# Nanobody replacements against a STAS/SEC14 domain-containing protein

The target, a STAS/SEC14 domain-containing protein from an Anaerolineales bacterium: MKWELIHNTIDKILVVKTEGVLDLPSADRMRAEGWKVLKEHKYLRCLLDHSKADGISLSTLEIYDLPKRYKELNIPYNFRMAVVVPNTMQEDMAFFETVCRNNGYSVSVFFDHESALSWLKS

The starting nanobody, numbered sequentially along its chain: QVQLVESGGGLVQAGGSLRLSCAASGITVSFYFMAWYRQDPGKQRALVARITKRGRTDYDDSVKGRFTISRDNAKNTVHLQMNSLKPEDTAVYYCNAIKGSGAEDYWGQGTQVTVSS

Predicted complex (target, then binder):
């Protein structure tokens, strides 16, 4: 998996655009890099844009365990993340949304950038 | 095929002006969220100005009052008028078009703006 960090300086949102197949080692590296940049700029909002991703190779157990990685980084509960996904990733990302919310994290899944941005700004 | 072509960059003295243009083909600019981004050497691309489908404009604080984004629907172009330029405005500037899904996210090749002190 490859990703690019783009700064929405107007709304103070870090945009993370991904390409390729999402796998756990790449997701861990992306999270560490993204969180470092969010802290440096004091952003509390992220748009994770998987619209050009080719798929997901994380197991159900790996997805279930993702909130533990957020706790390890001391990601605060007032951090908000919108995730934009293609239809092919809908079920796995809906599960991810549920698991994150059950662990107190503000995560929402969208199928379009405009809805995601509107939610992050609300 | 979608193509965004930036023009109007160059070398200018501090306090000067430039007008960047983005000519779009393969899309209608009024159906897209159009924006200008900048990229400094060794840094990530950062939003400078945007114009919504309905024509509302927003700007980064560092350029408010100096830069103006505009759209010409008849010519299918987007512009960035850059006034009172500073050496800190030196960067590669990119035109961006994005539509609701994010799957239609198009970029130009960029145009260099260099502001000498």
């Amino acid at each position: 998996m490859k990703w690019e960090l783009i700064h929405n300086t107007i709304d103070k949102i870090l945009v993370v655009k991904t390409e390729g197949v999402l796998d756990l080692p790449s997701a861990d590296r992306m999270r560490a890099e993204g969180w470092k940049v969010l802290k440096e700029h004091k952003y509390l909002r992220c748009l994770l844009d998987h619209s050009k991703a080719d798929g997901i190779s994380l197991s159900t157990l790996e997805i279930y365990d993702l909130p533990k990685r957020y706790k390890e980084l001391n990601i605060p509960y007032n951090f908000r993340m919108a995730v934009v996904v293609p239809n092919t990733m809908q079920e796995d990302m809906a599960f991810f949304e549920t698991v994150c919310r059950n662990n107190g994290y503000s995560v929402s899944v969208f199928f379009d950038h405009e809805s995601a941005l509107s939610w992050l700004k609300s | 095929q979608v193509q965004l072509v930036e023009s109007g960059g160059g070398l200018v003295q501090a306090g000067g002006s430039l007008r960047l243009s983005c000519a779009a083909s393969g899309i209608t600019v009024s159906f897209y969220f159009m924006a200008w981004y900048r990229q400094d050497p060794g840094k990530q691309r950062a939003l400078v100005a945007r114009i919504t489908k309905r024509g509302r404009t927003d700007y980064d604080d560092s350029v408010k009052g100096r830069f103006t984004i505009s759209r010409d629907n008849a010519k299918n172009t987007v512009h960035l008028q850059m006034n009172s330029l500073k050496p800190e405005d030196t960067a590669v500037y990119y035109c961006n078009a994005i539509k609701g899904s994010g799957a239609e996210d198009y970029w130009g090749q960029g145009t260099q703006v260099t502001v000498s002190s």

All structures and binding effects described here are computed predictions, not measurements.

## Aspartate in place of Gly100

The starting nanobody is the first template, the running best against which variants are compared. Its Gly100, in CDR3, shares a backbone hydrogen bond with target His113. With aspartate here, the modelled interaction is essentially unchanged, and the template stays. The bond survives, but the new carboxylate lies near the like-charged target Glu114, which loses its salt bridge with nanobody Lys53.

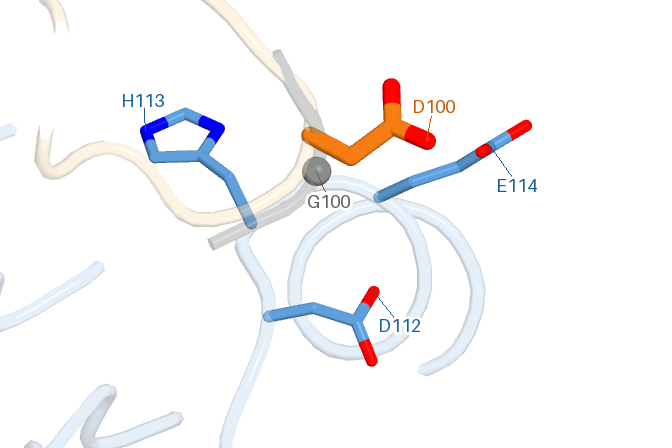
Aspartate in place of Gly100 near Asp112, His113 and Glu114, with the old side chain gray, the new one orange and target residues blue. These views use one predicted model apiece and draw its polar contacts as dashes; only those that persist from model to model count as bonds in the text.

## Methionine in place of Arg50, serine in place of Gly102

Arg50, in CDR2, rests on target Ile10 and forms a salt bridge with Asp11, near the like-charged Lys121. The backbone of Gly102, in CDR3, bonds to target Ser51. These replacements bring a large predicted loss, with no reliable pose. Methionine cannot form the salt bridge, but either change could be responsible.

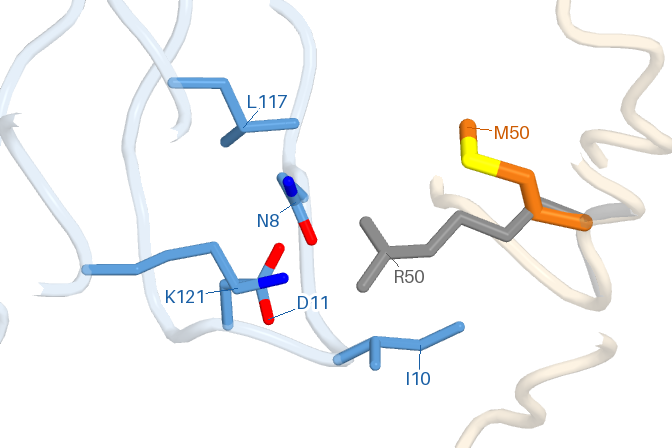
Methionine in place of Arg50, overlaid on the template's pose near target Ile10, Asp11 and Lys121.

## Threonine in place of Asp58, aspartate in place of Gly102

Asp58, in CDR2, lies against target Ile10, while Gly102 bonds to target Ser51. The modelled interaction gets much weaker, and the nanobody's placement becomes uncertain. A carboxylate at 102 might be repelled by target Asp49, although threonine's share is unknown.

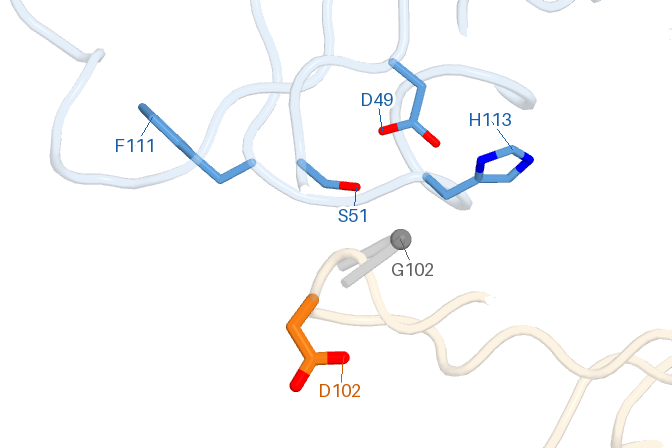
Aspartate in place of Gly102, overlaid on the template's pose near target Asp49, Ser51 and His113.

## Glycine in place of Arg50

This variant removes only the side chain that meets target Ile10 and Asp11. The predicted loss is large, and no dependable complex emerges. Arginine's packing and salt bridge apparently outweigh any repulsion from target Lys121.

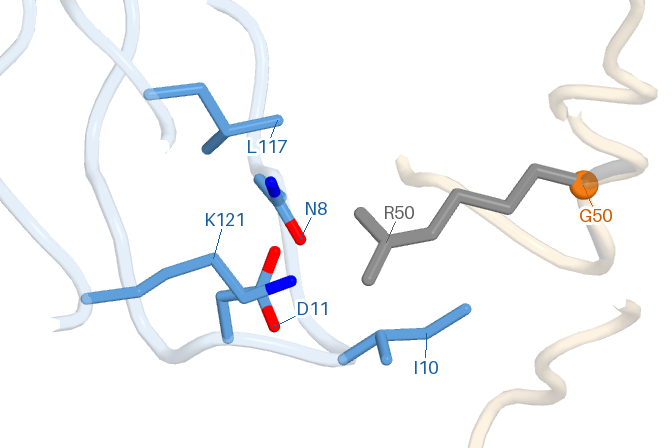
Glycine in place of Arg50, overlaid on the template's pose near target Ile10, Asp11 and Lys121.

## Lysine in place of Arg50

Lysine keeps the positive charge that Arg50 presents to target Asp11. The modelled interaction becomes far weaker, without a settled pose. Charge alone seems insufficient: arginine's reach and flat, hydrogen-bonding guanidinium group probably matter too.

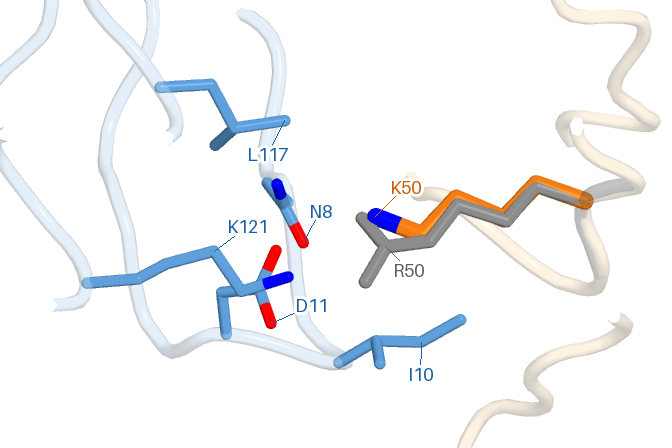
Lysine in place of Arg50, overlaid on the template's pose near target Ile10, Asp11 and Lys121.

## Tyrosine in place of Asp105

Asp105, in CDR3, forms a salt bridge with target Lys17, sits near the like-charged Asp49 and bonds through its backbone to Lys52. Tyrosine gives a predicted gain, and this variant becomes the template.

Tyr105 packs against both lysines and keeps the backbone bond. Nanobody Gly102 gains hydrogen bonds to target His113, and framework Trp107 meets target Ile6, while Arg50 loses its Ile10 packing and Gly100 its His113 bond. The ring plausibly suits the lysines' hydrocarbon stems while avoiding repulsion from Asp49.

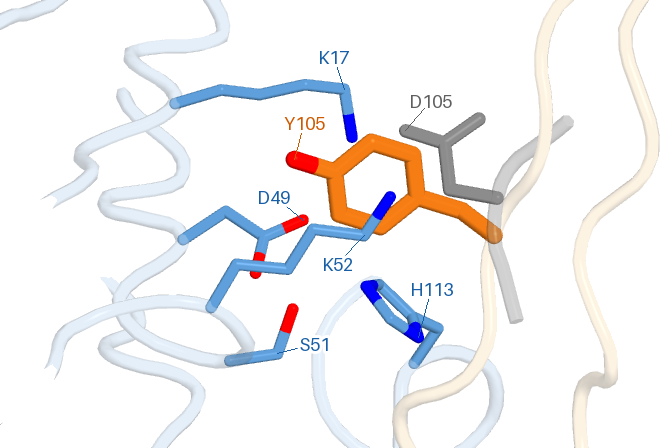
Tyrosine in place of Asp105 beside target Lys17, Asp49 and Lys52.

## Serine in place of Tyr105

Serine substitutes a small hydroxyl side chain for the ring lying against target Lys17 and Lys52. A large predicted loss follows, with no trustworthy pose. Serine offers neither tyrosine's surface nor aspartate's charge, and this site may need one or the other.

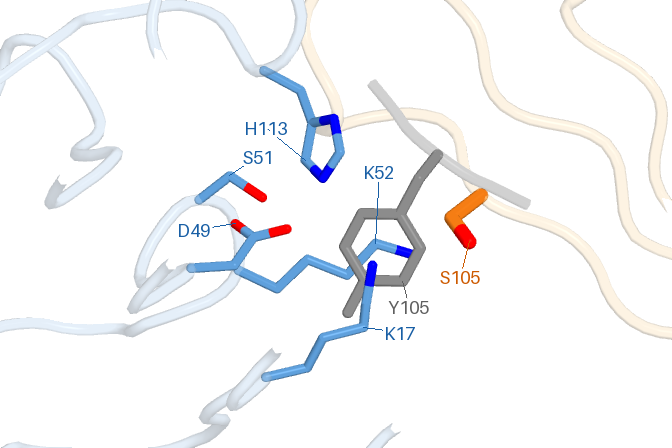
Serine in place of Tyr105 near target Lys17, Asp49 and Lys52.

## Asparagine in place of Ile98, tyrosine in place of Gly100, arginine in place of Ala103

In the template's CDR3, Ile98 packs against target His113, and the backbones of Gly100 and Ala103 bond to target Glu114 and Ser51, respectively. The modelled interaction weakens greatly, leaving the pose unresolved. Lost nonpolar packing or crowding of the loop could contribute, but the three effects cannot be separated.

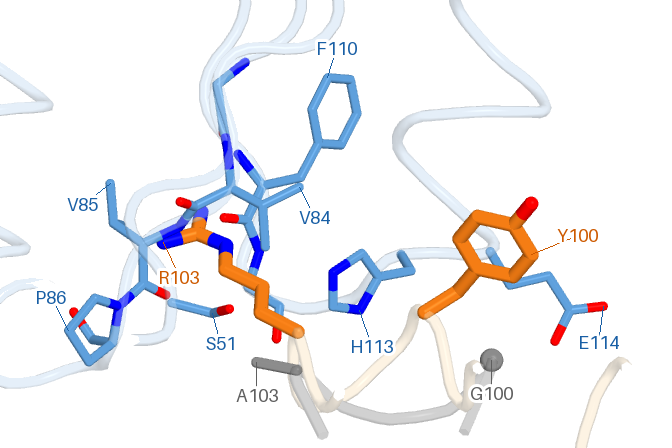
Tyrosine in place of Gly100 and arginine in place of Ala103, overlaid on the template's pose near target Ser51, Phe111 and Glu114.

## Leucine in place of Ile98

Leucine moves the branch point of the side chain that touches target His113. The result is a predicted loss, so the template stands. Leu98 still meets His113, but nanobody Tyr105 loses its backbone bond to target Lys52, suggesting a small shift in the loop.

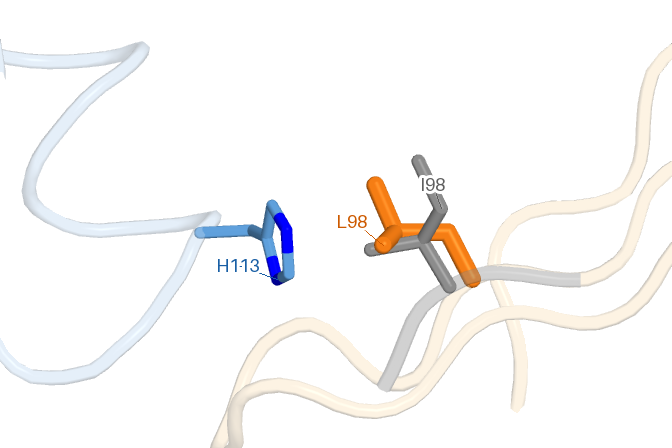
Leucine in place of Ile98 beside target His113.

## Leucine in place of Phe33, proline in place of Tyr105

Phe33, in CDR1, rests against target Glu114, and Tyr105 engages target Lys17 and Lys52. This pair produces a large predicted loss and no convincing pose. Proline lacks the aromatic ring and constrains a backbone that bonded to Lys52, a plausible cause, though leucine may contribute.

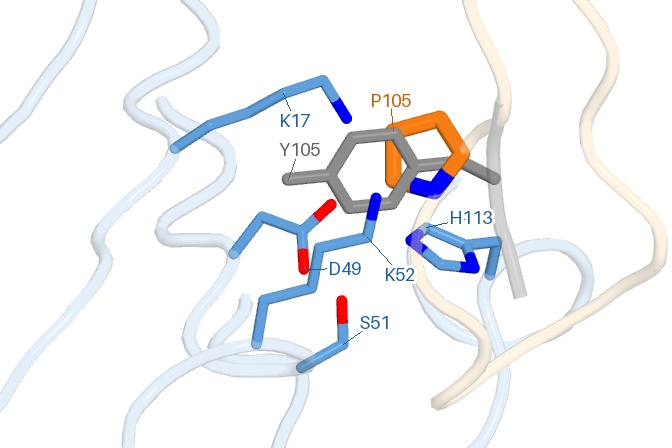
Proline in place of Tyr105, overlaid on the template's pose near target Lys17 and Lys52.

## Leucine in place of Ile98, arginine in place of Ala103

Ile98 contacts target His113, and Ala103 makes a backbone bond to target Ser51. The modelled interaction gets stronger, and both replacements enter the template.

Leu98 keeps the His113 contact. Arg103 retains the Ser51 bond, extends across target Ser51, Val84, Pro86 and Phe111, and bonds to the backbone of Phe111. Since leucine alone gives a predicted loss, the credit probably belongs to arginine, whose long stem and polar tip suit a nonpolar patch with accessible backbone.

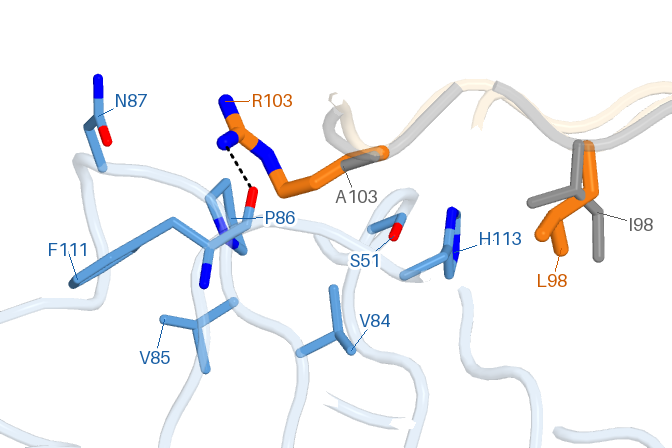
Arginine in place of Ala103 and leucine in place of Ile98 near target Ser51, Val84, Pro86, Phe111 and His113.

## Glycine in place of Arg103, aspartate in place of Tyr105

Arg103 covers the target patch around Val84, while Tyr105 lies against target Lys17, Ser51 and Lys52. The variant shows a large predicted loss. Gly103 keeps only the backbone bond to Ser51, Asp105 pairs with Lys17, and nanobody Gly102 loses its bonds to target His113. One salt bridge seemingly cannot offset so much lost contact.

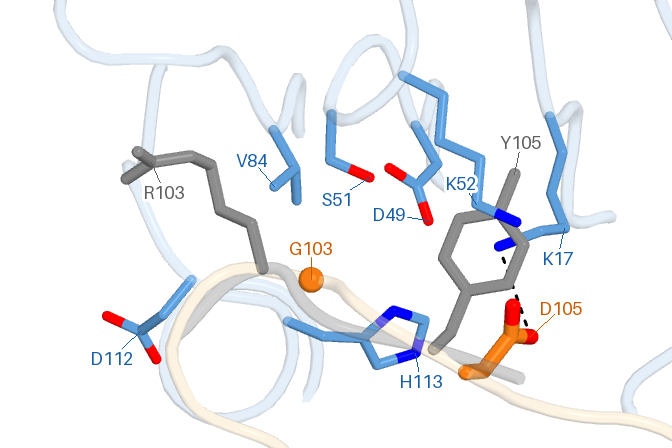
Glycine in place of Arg103 and aspartate in place of Tyr105 near target Lys17, Ser51, Lys52 and Val84.

## Tyrosine in place of Leu98, aspartate in place of Ser101

Leu98 packs against target His113, and Ser101, also in CDR3, grazes target Asp112 and Glu114. The modelled interaction is much weaker. Tyr98 still touches His113 and Asp101 makes only glancing contact, while nanobody Gly102 trades its His113 bonds for one to target Ser51, and Arg103 loses its backbone bond to Ser51. Extra bulk, or negative charge beside acidic target residues, may displace the loop.

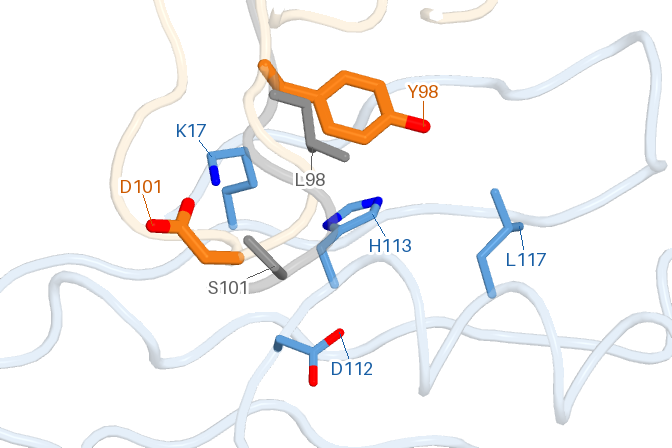
Tyrosine in place of Leu98 and aspartate in place of Ser101 near target Asp112 and His113.

## Asparagine in place of Phe33, glycine in place of Asp58, aspartate in place of Tyr105

Phe33 contacts target Glu114, Asp58 meets Ile10, and Tyr105 packs against Lys17, Ser51 and Lys52. Together the replacements yield a predicted gain, and all three pass into the template.

Asn33 has no persistent target contact, Gly58 only brushes Ile10, and Asp105 forms the Lys17 salt bridge. Nanobody Gly102 and Arg103 gain bonds to target Ser51, while Gly100 loses its bond to Glu114 and Gly102 those to His113. The contacts do not readily explain the gain, and no single replacement can claim it.

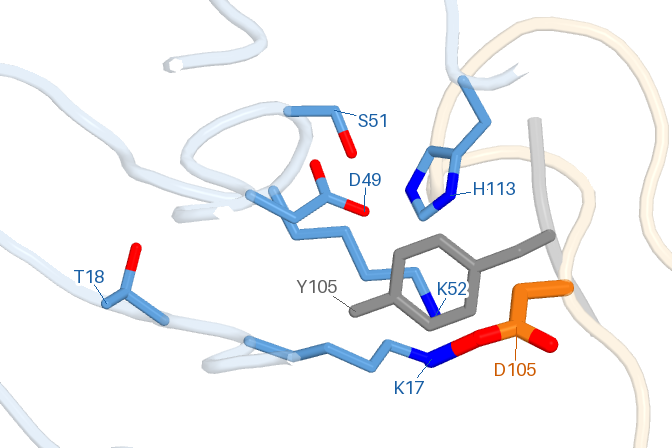
Aspartate in place of Tyr105 beside target Lys17, Asp49, Ser51 and Lys52.

## Leucine in place of Ser101, aspartate in place of Arg103

Ser101 skims the target around Phe111 and Asp112, and Arg103 now packs against target Ser51 and bonds to its backbone. The predicted loss is large, with no well-defined pose. Aspartate lacks arginine's reach and hydrogen-bond donors, though leucine's bulk could also interfere.

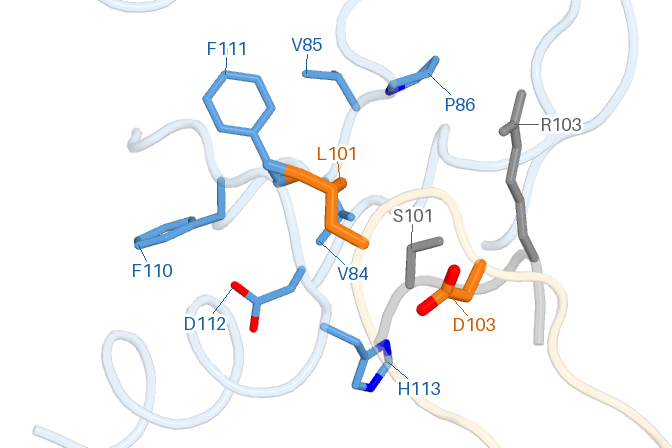
Leucine in place of Ser101 and aspartate in place of Arg103 near target Val84, Phe111 and Asp112.

## Phenylalanine in place of Tyr59, glutamate in place of Gly100, glycine in place of Ser101

Tyr59, in CDR2, grazes target Ile10, Gly100 again shares a backbone bond with target His113, and Ser101 makes only light contacts. The modelled interaction gets weaker, and the template is retained.

Phe59 still grazes Ile10. Glu100 presses against target Glu114, to which the backbone of Gly101 bonds. Nanobody Gly102 and Arg103 give up bonds to target Ser51, gaining contacts with His113 and Pro86, respectively. Repulsion may contribute, but aspartate at 100 is tolerated in the starting design, so charge alone is a doubtful explanation.

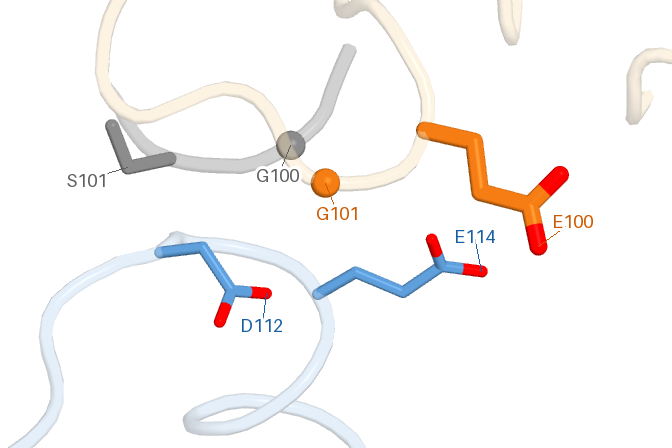
Glutamate in place of Gly100 and glycine in place of Ser101 near target Asp112 and Glu114, with the template overlaid on the new pose.

## Leucine in place of Arg56, serine in place of Gly102

Arg56, in CDR2, has no lasting target contact, whereas the backbone of Gly102 bonds to target Asp49 and Ser51. A large predicted loss results. The nanobody docks differently, with Leu56 on target Leu61 and the backbone of Ser102 bonded to target Thr98. The original site may have little room for a side chain at 102, though that change is never tested alone.

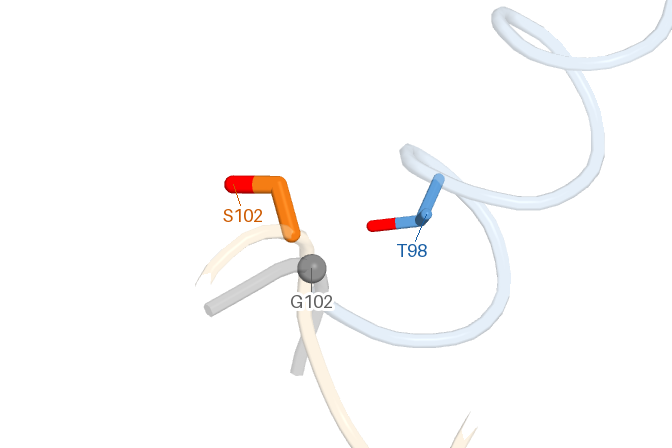
Serine in place of Gly102 beside target Thr98, with the template overlaid on the new pose.

## Asparagine in place of Arg50, serine in place of Arg103

Arg50 engages target Ile10 and Asp11, and Arg103 engages target Ser51. The modelled interaction becomes far weaker, and no credible pose is found. Both shorter, neutral side chains probably fall short of their partners, and earlier variants suggest that losing Arg50 could suffice.

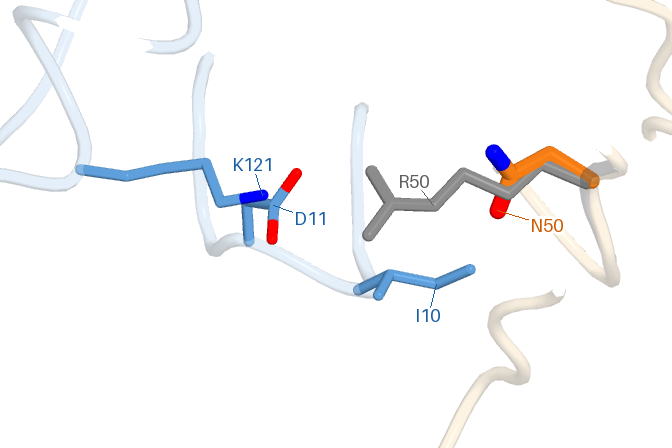
Asparagine in place of Arg50, overlaid on the template's pose near target Ile10, Asp11 and Lys121.

## The best design and what the target favors

The best design carries Asn33, Gly58, Leu98 and Arg103, with position 105 back at aspartate. It shows a large predicted gain over the start, and its interface is modelled with confidence.

Its sequence: QVQLVESGGGLVQAGGSLRLSCAASGITVSFYNMAWYRQDPGKQRALVARITKRGRTGYDDSVKGRFTISRDNAKNTVHLQMNSLKPEDTAVYYCNALKGSGREDYWGQGTQVTVSS

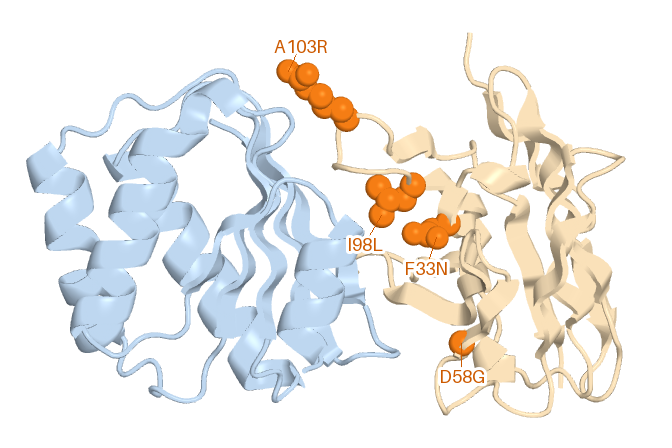
The whole complex, with the target pale blue, the nanobody pale orange and side chains that differ from the start as orange spheres.

In the predictions, the nanobody's framework holds the target segment from Glu4 to Ile10. Nanobody Arg45 and Leu47 pair backbone to backbone with target His7, Arg45 forms a salt bridge with Glu4, Tyr37 and Trp107 pack against Ile6, and Gln44 and Asp60 bond to His7 and Thr9, respectively. None of these positions is varied, so their tolerance is unknown.

In the nanobody's loops, the predictions favor arginine at 50, facing target Ile10 and Asp11, and arginine at 103, beside target Ser51. They favor an aliphatic residue at 98 against target His113, and glycines at 100 and 102, whose backbones bond to the target. Position 105 suits either tyrosine for packing or aspartate for a salt bridge with target Lys17, depending on the accompanying residues.

The predictions argue against replacing Arg50, even with lysine, and against serine at 105. Less certainly, because the evidence comes from combined replacements, they disfavor shortening Arg103, adding a side chain at 102, placing proline at 105, and putting bulky residues at 98, 100 or 101.